Student: The target is an HTH arsR-type domain-containing protein: MNESTHGEKEKVLLVALKNDKHKRIILEILDNEQITHETLAGRVGVSAPTINWHIRHLKERGIVRADTNGRHTAYSIDHGYGELMHAIR

The starting binder is a nanobody: EVQLVESGGGLVQPGGSLRLSCTASGMISLILIMGWYRQAPGNQRELAATITLFGGTIYADSVKGRFTISRDKNTVYLQMNSLKPEDTAVYYCHLLRLPRTGPNEDYWGQGTQVTVSS

Here is the predicted structure of the unmutated complex.
């Protein structure tokens, strides 16, 4: 199999999308730029601690960014995945 | 439900070419991967080629350089050149659909026979 180094983000995103919870989180953030942690947990239907666990994985892979502003954390898709996310819409 | 319509199989002489196609219809949003698997009598079903929504491709070693997979929206094609008797198999279209909610869904075609023989 031949894969270029430019294809690493594609592989990372493919693996994430195959995980049902990660997929749901990614799609919710894609639809709702700057979604708050509380709103995201509600939409995915899991507790706040549970969604933290999944989001940590997505942040570690570089897919999701978190912006913390005092009392709330909001999420967005990392700029480096923007082009790939266009294909998903 | 997703329906898969396969076409393009048949009988061909060694060295010949065939083009398979498979069109997905129905609930077709977020089809992440489409591809072709093949199964010869007495063997396990094996990957021939896949293509992702992003354009990335994977080929089995046995078909590299001879087969080309491509995708146009919800239709996947497999161009098979320089066919050999060992390519004789039933070829199955496969897709992986990712619903926005709920588990990922695998769909398989009914298969199309490719026979490479003198």
């Amino acid at each position: 199999m031949n894969e270029s180094t430019h294809g690493e983000k594609e592989k990372v995103l493919l693996v994430a999308l195959k995980n049902d919870k990660h997929k749901r989180i990614i799609l919710e953030i894609l639809d709702n730029e700057q979604i708050t942690h509380e709103t995201l947990a509600g939409r995915v239907g899991v507790s706040a601690p549970t969604i933290n666990w999944h989001i940590r994985h997505l942040k570690e892979r570089g897919i999701v960014r978190a912006d913390t502003n005092g009392r709330h954390t909001a999420y967005s898709i990392d700029h480096g995945y923007g082009e790939l996310m266009h294909a998903i819409r | 439900e997703v329906q898969l319509v396969e076409s393009g199989g048949g009988l061909v002489q060694p060295g010949g070419s065939l083009r398979l196609s498979c069109t997905a219809s129905g609930m077709i949003s977020l089809i992440l991967i489409m591809g072709w698997y093949r199964q010869a009598p007495g063997n396990q079903r094996e990957l021939a080629a896949t293509i992702t929504l992003f354009g990335g491709t994977i080929y089995a070693d046995s078909v590299k350089g001879r087969f080309t997979i491509s995708r146009d929206k919800n239709t996947v094609y497999l161009q098979m050149n320089s066919l050999k008797p060992e390519d004789t198999a039933v070829y199955y279209c496969h897709l992986l659909r990712l619903p926005r909610t709920g588990p990922n869904e695998d769909y398989w075609g009914q298969g199309t026979q490719v026979t490479v023989s003198s």

Where do they meet?

Tutor: On a largely helical surface, where target Leu13, Leu14, Leu17, Leu27, Leu84, Ala87 and Ile88 offer nonpolar packing, and Glu10, Lys18, Lys23 and Asp31 add charge. Numbering runs sequentially along each chain, not by an antibody scheme. Every structure and outcome here is computed, with no laboratory measurement behind it. Each mutant is made from, and compared with, the best design so far, the incumbent.

Student: Binder Leu30, in CDR1, rests against target Leu27 and Ile88. Would you keep the L30I mutant or drop it?

Tutor: Keep it; predicted binding improves, and it becomes the incumbent. Ile30 holds on to target Ile88 but leaves Leu27. Among other shifts, binder Ile33 reaches target Leu14, and binder Arg100 gains a hydrogen bond to the target's Ile88 backbone. Branching nearer the backbone may seat the loops better.

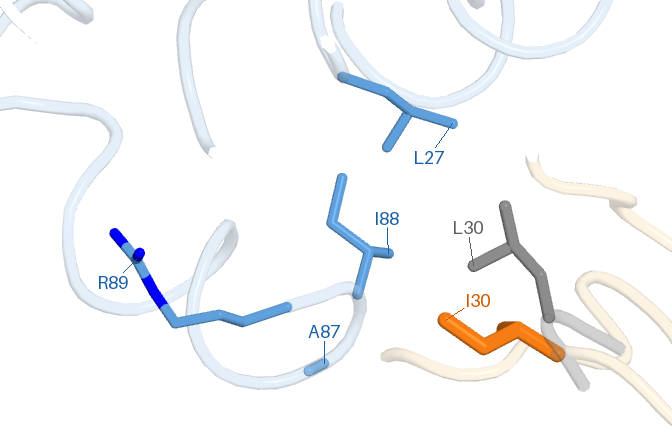
L30I, with the old side chain in gray, the new one in orange, and target Leu27, Ala87, Ile88 and Arg89 in blue. Dashes in these pictures mark polar contacts in a single prediction; the description keeps to bonds found in a majority of the models.

Student: Binder Leu32 touches target Leu14 and Leu17. Besides that backbone bond, binder Arg100 lies against target Leu27 and forms a salt bridge with Asp31. How would you characterise L32T/R100A?

Tutor: Strongly unfavourable: predicted binding suffers greatly. No reliable placement on the target emerges, so there are no new contacts to read. Losing nonpolar surface and a charge pair together could explain it, but the edits cannot be judged separately.

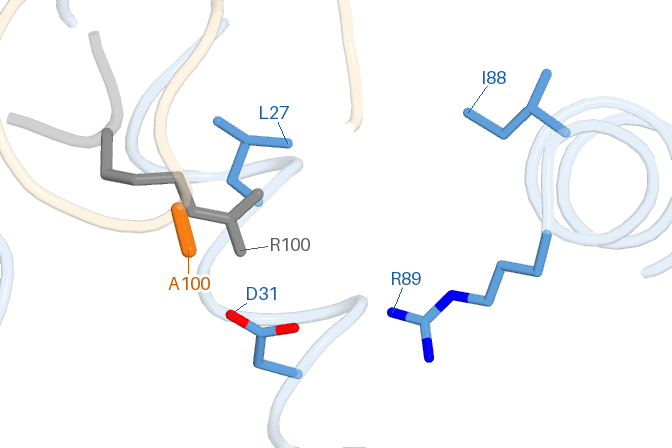
R100A, shown with target Leu27, Asp31, Ile88 and Arg89.

Student: Binder Gly56, in CDR2, only grazes target Glu10. Would G56A count as affinity-maturing?

Tutor: No, it erodes predicted affinity. Alanine makes the same glancing contact, while binder Phe54 loses target Leu17. The contacts at position 56 itself don't explain the decline.

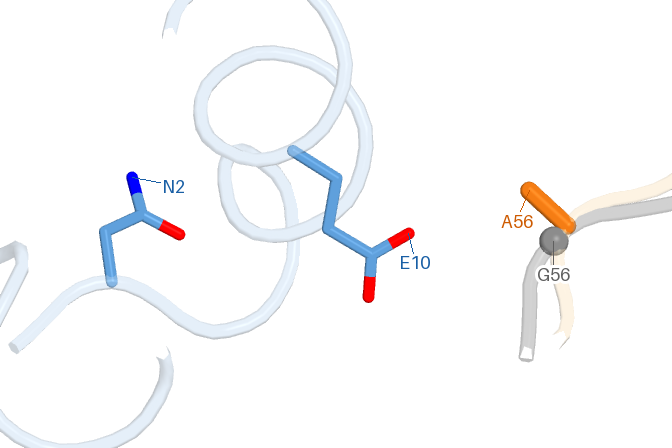
G56A, shown with target Asn2 and Glu10.

Student: In CDR3, the backbone of binder Pro99 hydrogen-bonds to target Lys23. If P99R were made, would binding suffer?

Tutor: No, it is predicted to improve, so P99R joins L30I in the incumbent. Arg99 keeps that bond and adds no contact of its own. Binder Ile33 gains target Lys18 and binder Leu98 gains target Ile88, while binder Phe54 loses some packing. Releasing proline's constraint may let the loop settle differently.

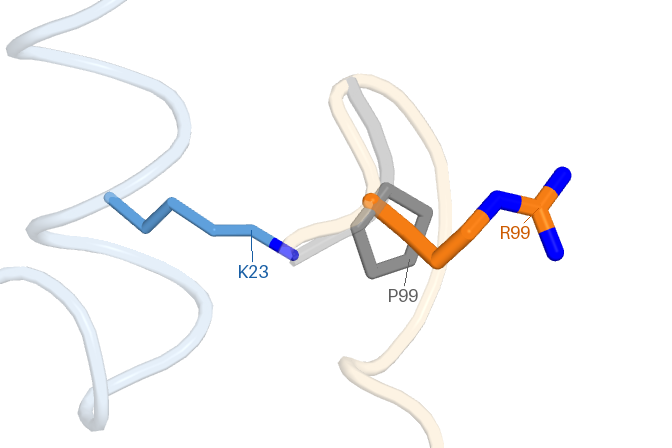
P99R, shown with target Lys23.

Student: Binder Ile30 touches target Ile88, and binder Arg100 engages target Leu27, Asp31 and Ile88. Keep or drop I30L/R100P?

Tutor: Drop it; modelled binding suffers badly, and the complex has no dependable arrangement. The pair reverses a helpful edit and removes the charge facing target Asp31. Either could contribute.

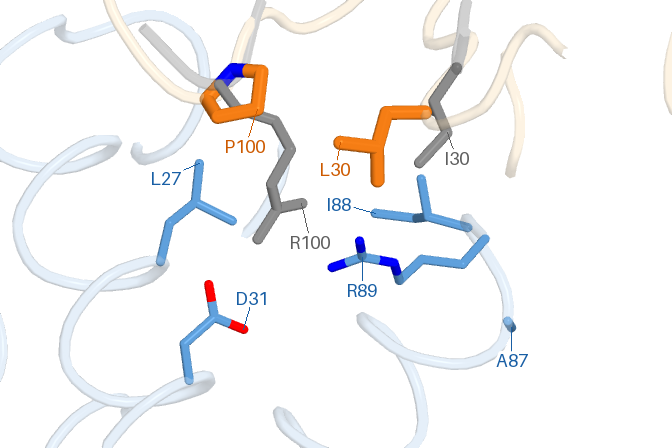
I30L/R100P, shown with target Leu27, Asp31, Ala87 and Ile88.

Student: Binder Asn104, in CDR3, hydrogen-bonds to target Lys23 and the backbone of Leu17. What is the effect of N104L?

Tutor: Unfavourable: computed binding suffers. Leu104 leans on target Lys18, but its side chain cannot make hydrogen bonds, and binder Arg100 also loses its bond to target Ile88. Nonpolar contact seems a poor substitute for the amide.

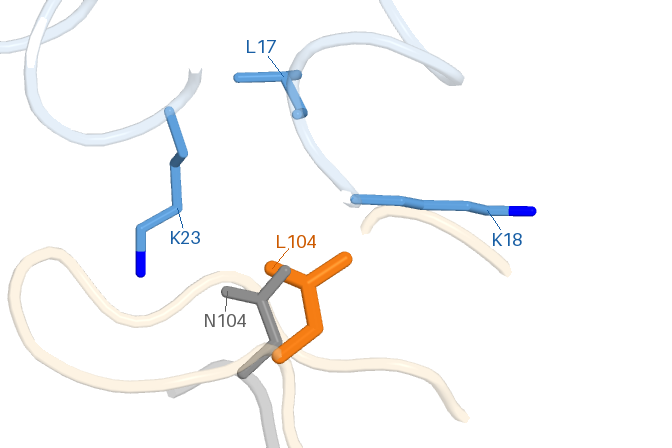
N104L, shown with target Leu17, Lys18 and Lys23.

Student: In this incumbent, binder Gly56 has no lasting contact with the target. Would G56I mature affinity?

Tutor: No, predicted affinity stays about flat, and the incumbent stands. Ile56 reaches target Lys11 without evident benefit. Since this larger residue is tolerated, simple crowding is an unlikely explanation for alanine's result, though the incumbent has changed in between.

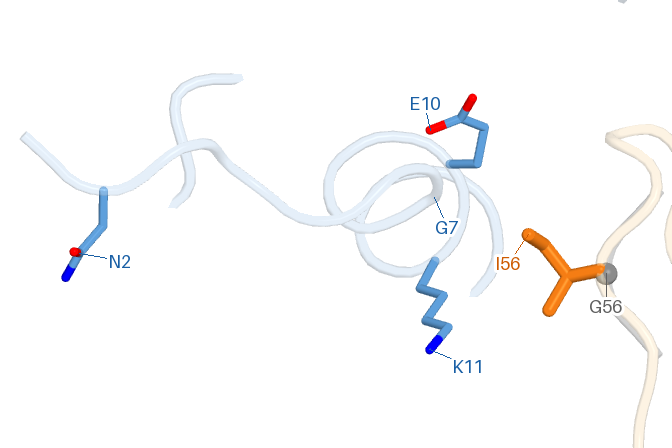
G56I, shown with target Asn2, Gly7, Glu10 and Lys11.

Student: Binder Leu53, in CDR2, sits against target Ala87. Would binding suffer with L53M?

Tutor: No, it is expected to hold steady, and leucine stays. Met53 touches both Ala87 and Ile88 on the target, while target Leu14 trades binder Ile33 for Phe54. A flexible nonpolar residue of similar size apparently does much the same job.

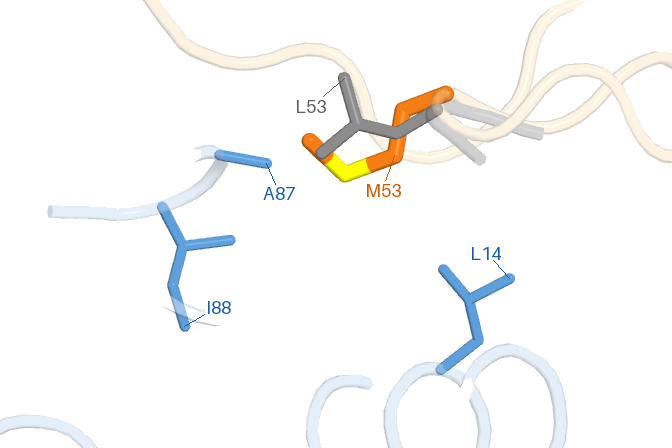
L53M, shown with target Leu14, Ala87 and Ile88.

Student: With binder Leu53 still against target Ala87, would you keep or drop L53W?

Tutor: Drop it; predicted binding suffers severely. Trp53 spreads over target Leu13, Leu14, Leu84, Ala87 and Ile88, and hydrogen-bonds to the Leu84 backbone. But binder Thr52 leaves target Leu14 for Glu10, and binder Phe54 now reaches target His6 and Glu83. The bulky ring may push CDR2 out of its preferred position, so more contact need not mean a better fit.

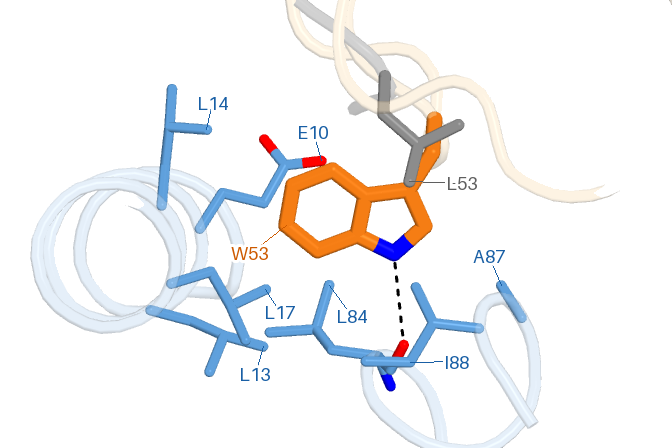
L53W, shown with target Leu13, Leu14, Leu84, Ala87 and Ile88.

Student: Binder Thr52 touches target Leu14, and the backbone of binder Gly102 hydrogen-bonds to target Lys23. Characterise T52S/G102R.

Tutor: Favourable: modelled binding improves, and both edits enter the incumbent. Ser52 and Arg102 preserve those contacts, and binder Phe54 regains target Leu17. A smaller neighbour might help that ring settle, or replacing glycine might steady CDR3, but neither edit can be credited alone.

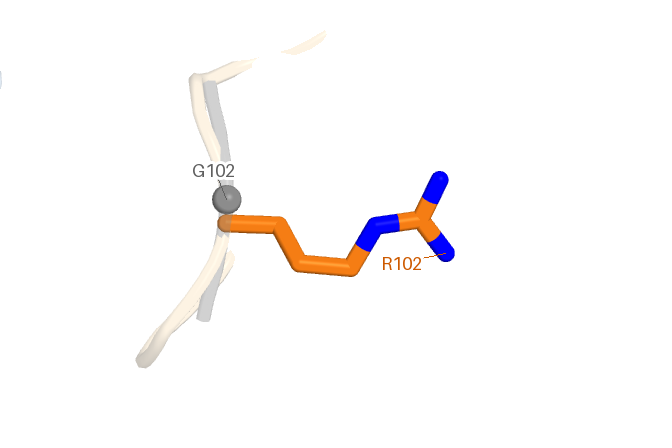
G102R, with no target residue near enough to be drawn.

Student: Binder Ile33, in CDR1, contacts target Leu14 and Lys18. Is I33G an affinity-maturing edit?

Tutor: No, computed affinity is about level, and isoleucine is retained. Gly33 has no persistent contact, binder Leu32 loses target Leu14, and binder Phe54 loses target Leu17. The contacts don't explain why this costs so little.

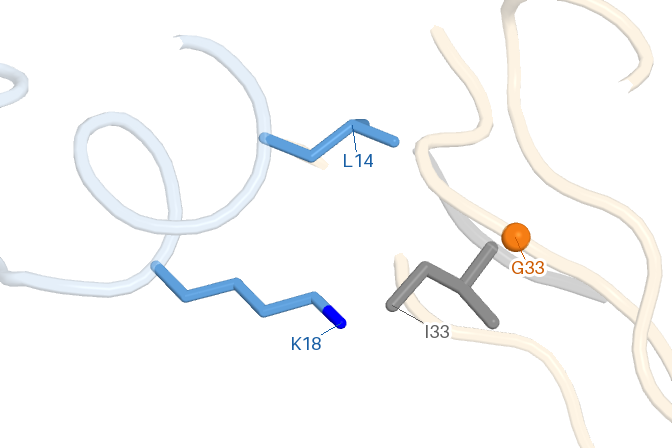
I33G, shown with target Leu14 and Lys18.

Student: Binder Arg100 still engages target Leu27, Asp31 and the Ile88 backbone. Would binding suffer with R100P alone?

Tutor: Yes, it is predicted to suffer. Pro100 still rests on target Leu27, but the salt bridge and hydrogen bond disappear. Those polar links probably account for much of arginine's value, although proline may also restrict the loop.

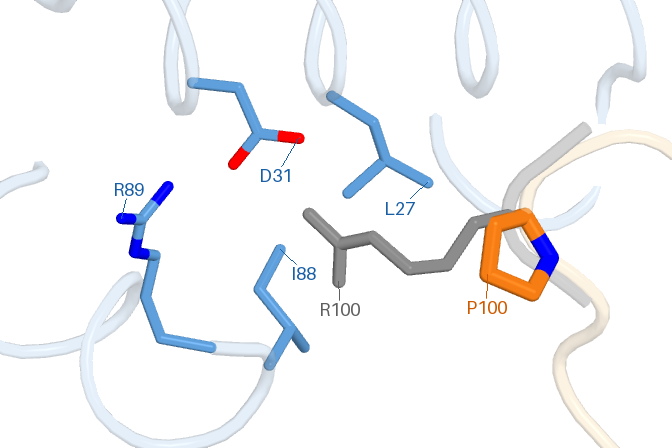
R100P, shown with target Leu27, Asp31, Ile88 and Arg89.

Student: Binder Phe54, in CDR2, nestles among target Glu10, Leu13, Leu14, Leu17, Leu84 and Ala87. Keep or drop F54L?

Tutor: Drop it; expected binding weakens. Leu54 reaches only target Leu13 and Leu14. The broad aromatic ring seems to span this mostly nonpolar patch in a way leucine cannot.

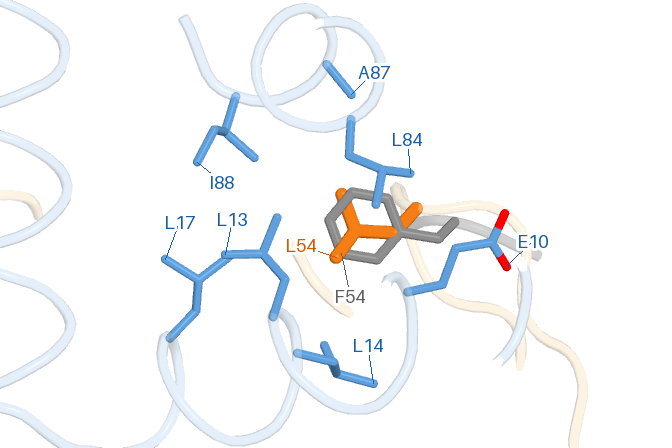
F54L, shown with target Glu10, Leu13, Leu14, Leu17, Leu84 and Ala87.

Student: Binder Ile33 meets target Leu14 and Lys18, and binder Arg100 meets target Leu27, Asp31 and Ile88. How would you describe the effect of I33L/R100N?

Tutor: Unfavourable: predicted binding suffers. Leu33 keeps the same partners, whereas Asn100 keeps only target Leu27. Asparagine is shorter and uncharged, which makes the lost polar links the likelier cause, though this mutant doesn't isolate them.

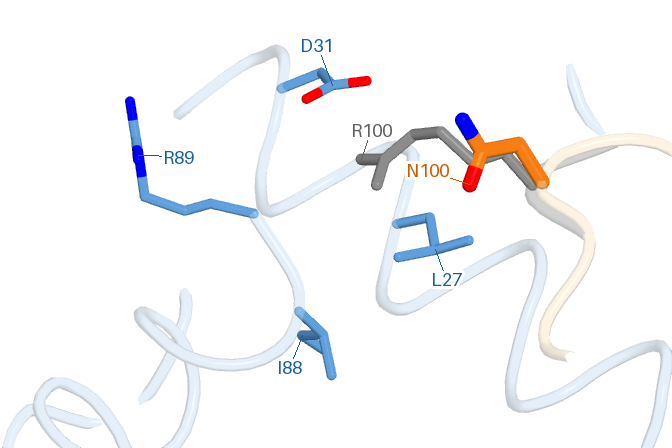
R100N, shown with target Leu27, Asp31, Ile88 and Arg89.

Student: Binder Asn104 still hydrogen-bonds to target Lys23 and the Leu17 backbone. Would N104W mature affinity?

Tutor: No, it sharply erodes modelled affinity. Trp104 lies against target Lys18 and bonds to its backbone, but asparagine's bonds are gone. As with leucine, contact with Lys18 apparently cannot replace them, and the extra bulk may add to the cost.

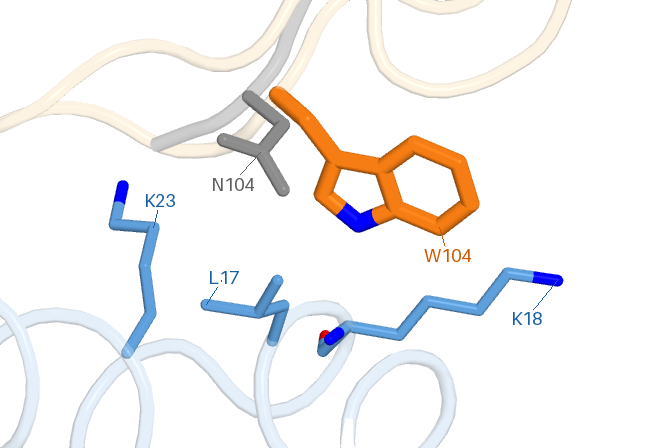
N104W, shown with target Leu17, Lys18 and Lys23.

Student: Binder Ile30 touches target Ile88, and binder Arg100 holds target Leu27, Asp31 and Ile88. If I30L/R100P were made on the present incumbent, would binding suffer?

Tutor: Yes, predicted binding would suffer greatly. Leu30 keeps target Ile88, while Pro100 keeps only target Leu27. The fall is larger than for R100P alone, which suggests that isoleucine at 30 matters, even though leucine touches the same partner.

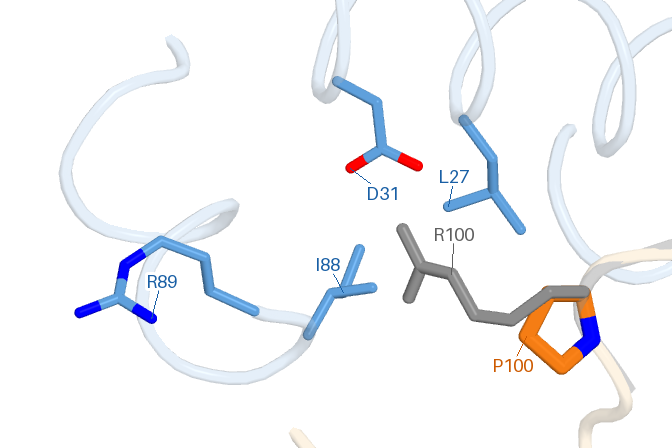
R100P within I30L/R100P, shown with target Leu27, Asp31, Ile88 and Arg89.

Student: Which design comes out best overall?

Tutor: The one carrying L30I/T52S/P99R/G102R. It is predicted to bind far better than the starting nanobody, with a confidently modelled interface. Its sequence is: EVQLVESGGGLVQPGGSLRLSCTASGMISIILIMGWYRQAPGNQRELAATISLFGGTIYADSVKGRFTISRDKNTVYLQMNSLKPEDTAVYYCHLLRLRRTRPNEDYWGQGTQVTVSS

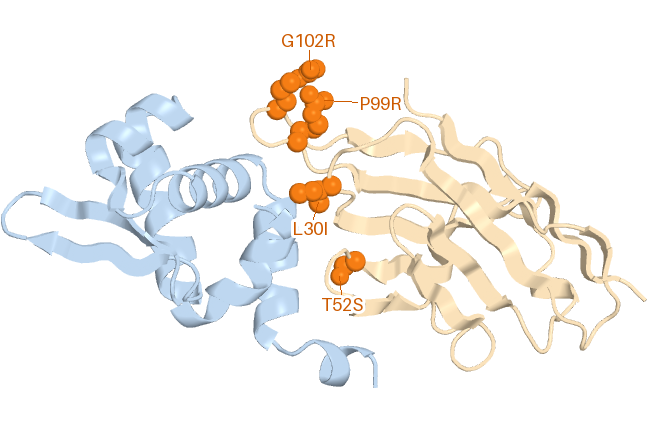
The whole final complex, with the target in pale blue, the binder in pale orange, and the side chains changed by L30I/T52S/P99R/G102R as orange spheres.

Student: So what does this target want from a binder?

Tutor: The predictions favour well-fitted nonpolar packing alongside specific polar links. For packing, they favour phenylalanine at binder position 54 across the target's leucine-rich patch, leucine or methionine at 53 beside target Ala87, and isoleucine at 30 against target Ile88. Binder Leu32 and Leu98 also make contact, but neither is edited alone.

For polar links, they favour arginine at binder position 100, long and charged enough to reach target Asp31 and the Ile88 backbone, and asparagine at 104 for target Lys23 and the Leu17 backbone. Binder Arg99 and Arg102 hold target Lys23 through their backbones, so loop shape may matter more there than charge. Ser52 and Arg102 are supported only as a pair, and position 33 appears forgiving.

The things to avoid in the binder are tryptophan at 53, leucine at 54, alanine at 56, large nonpolar residues at 104, and giving up the arginine at 100.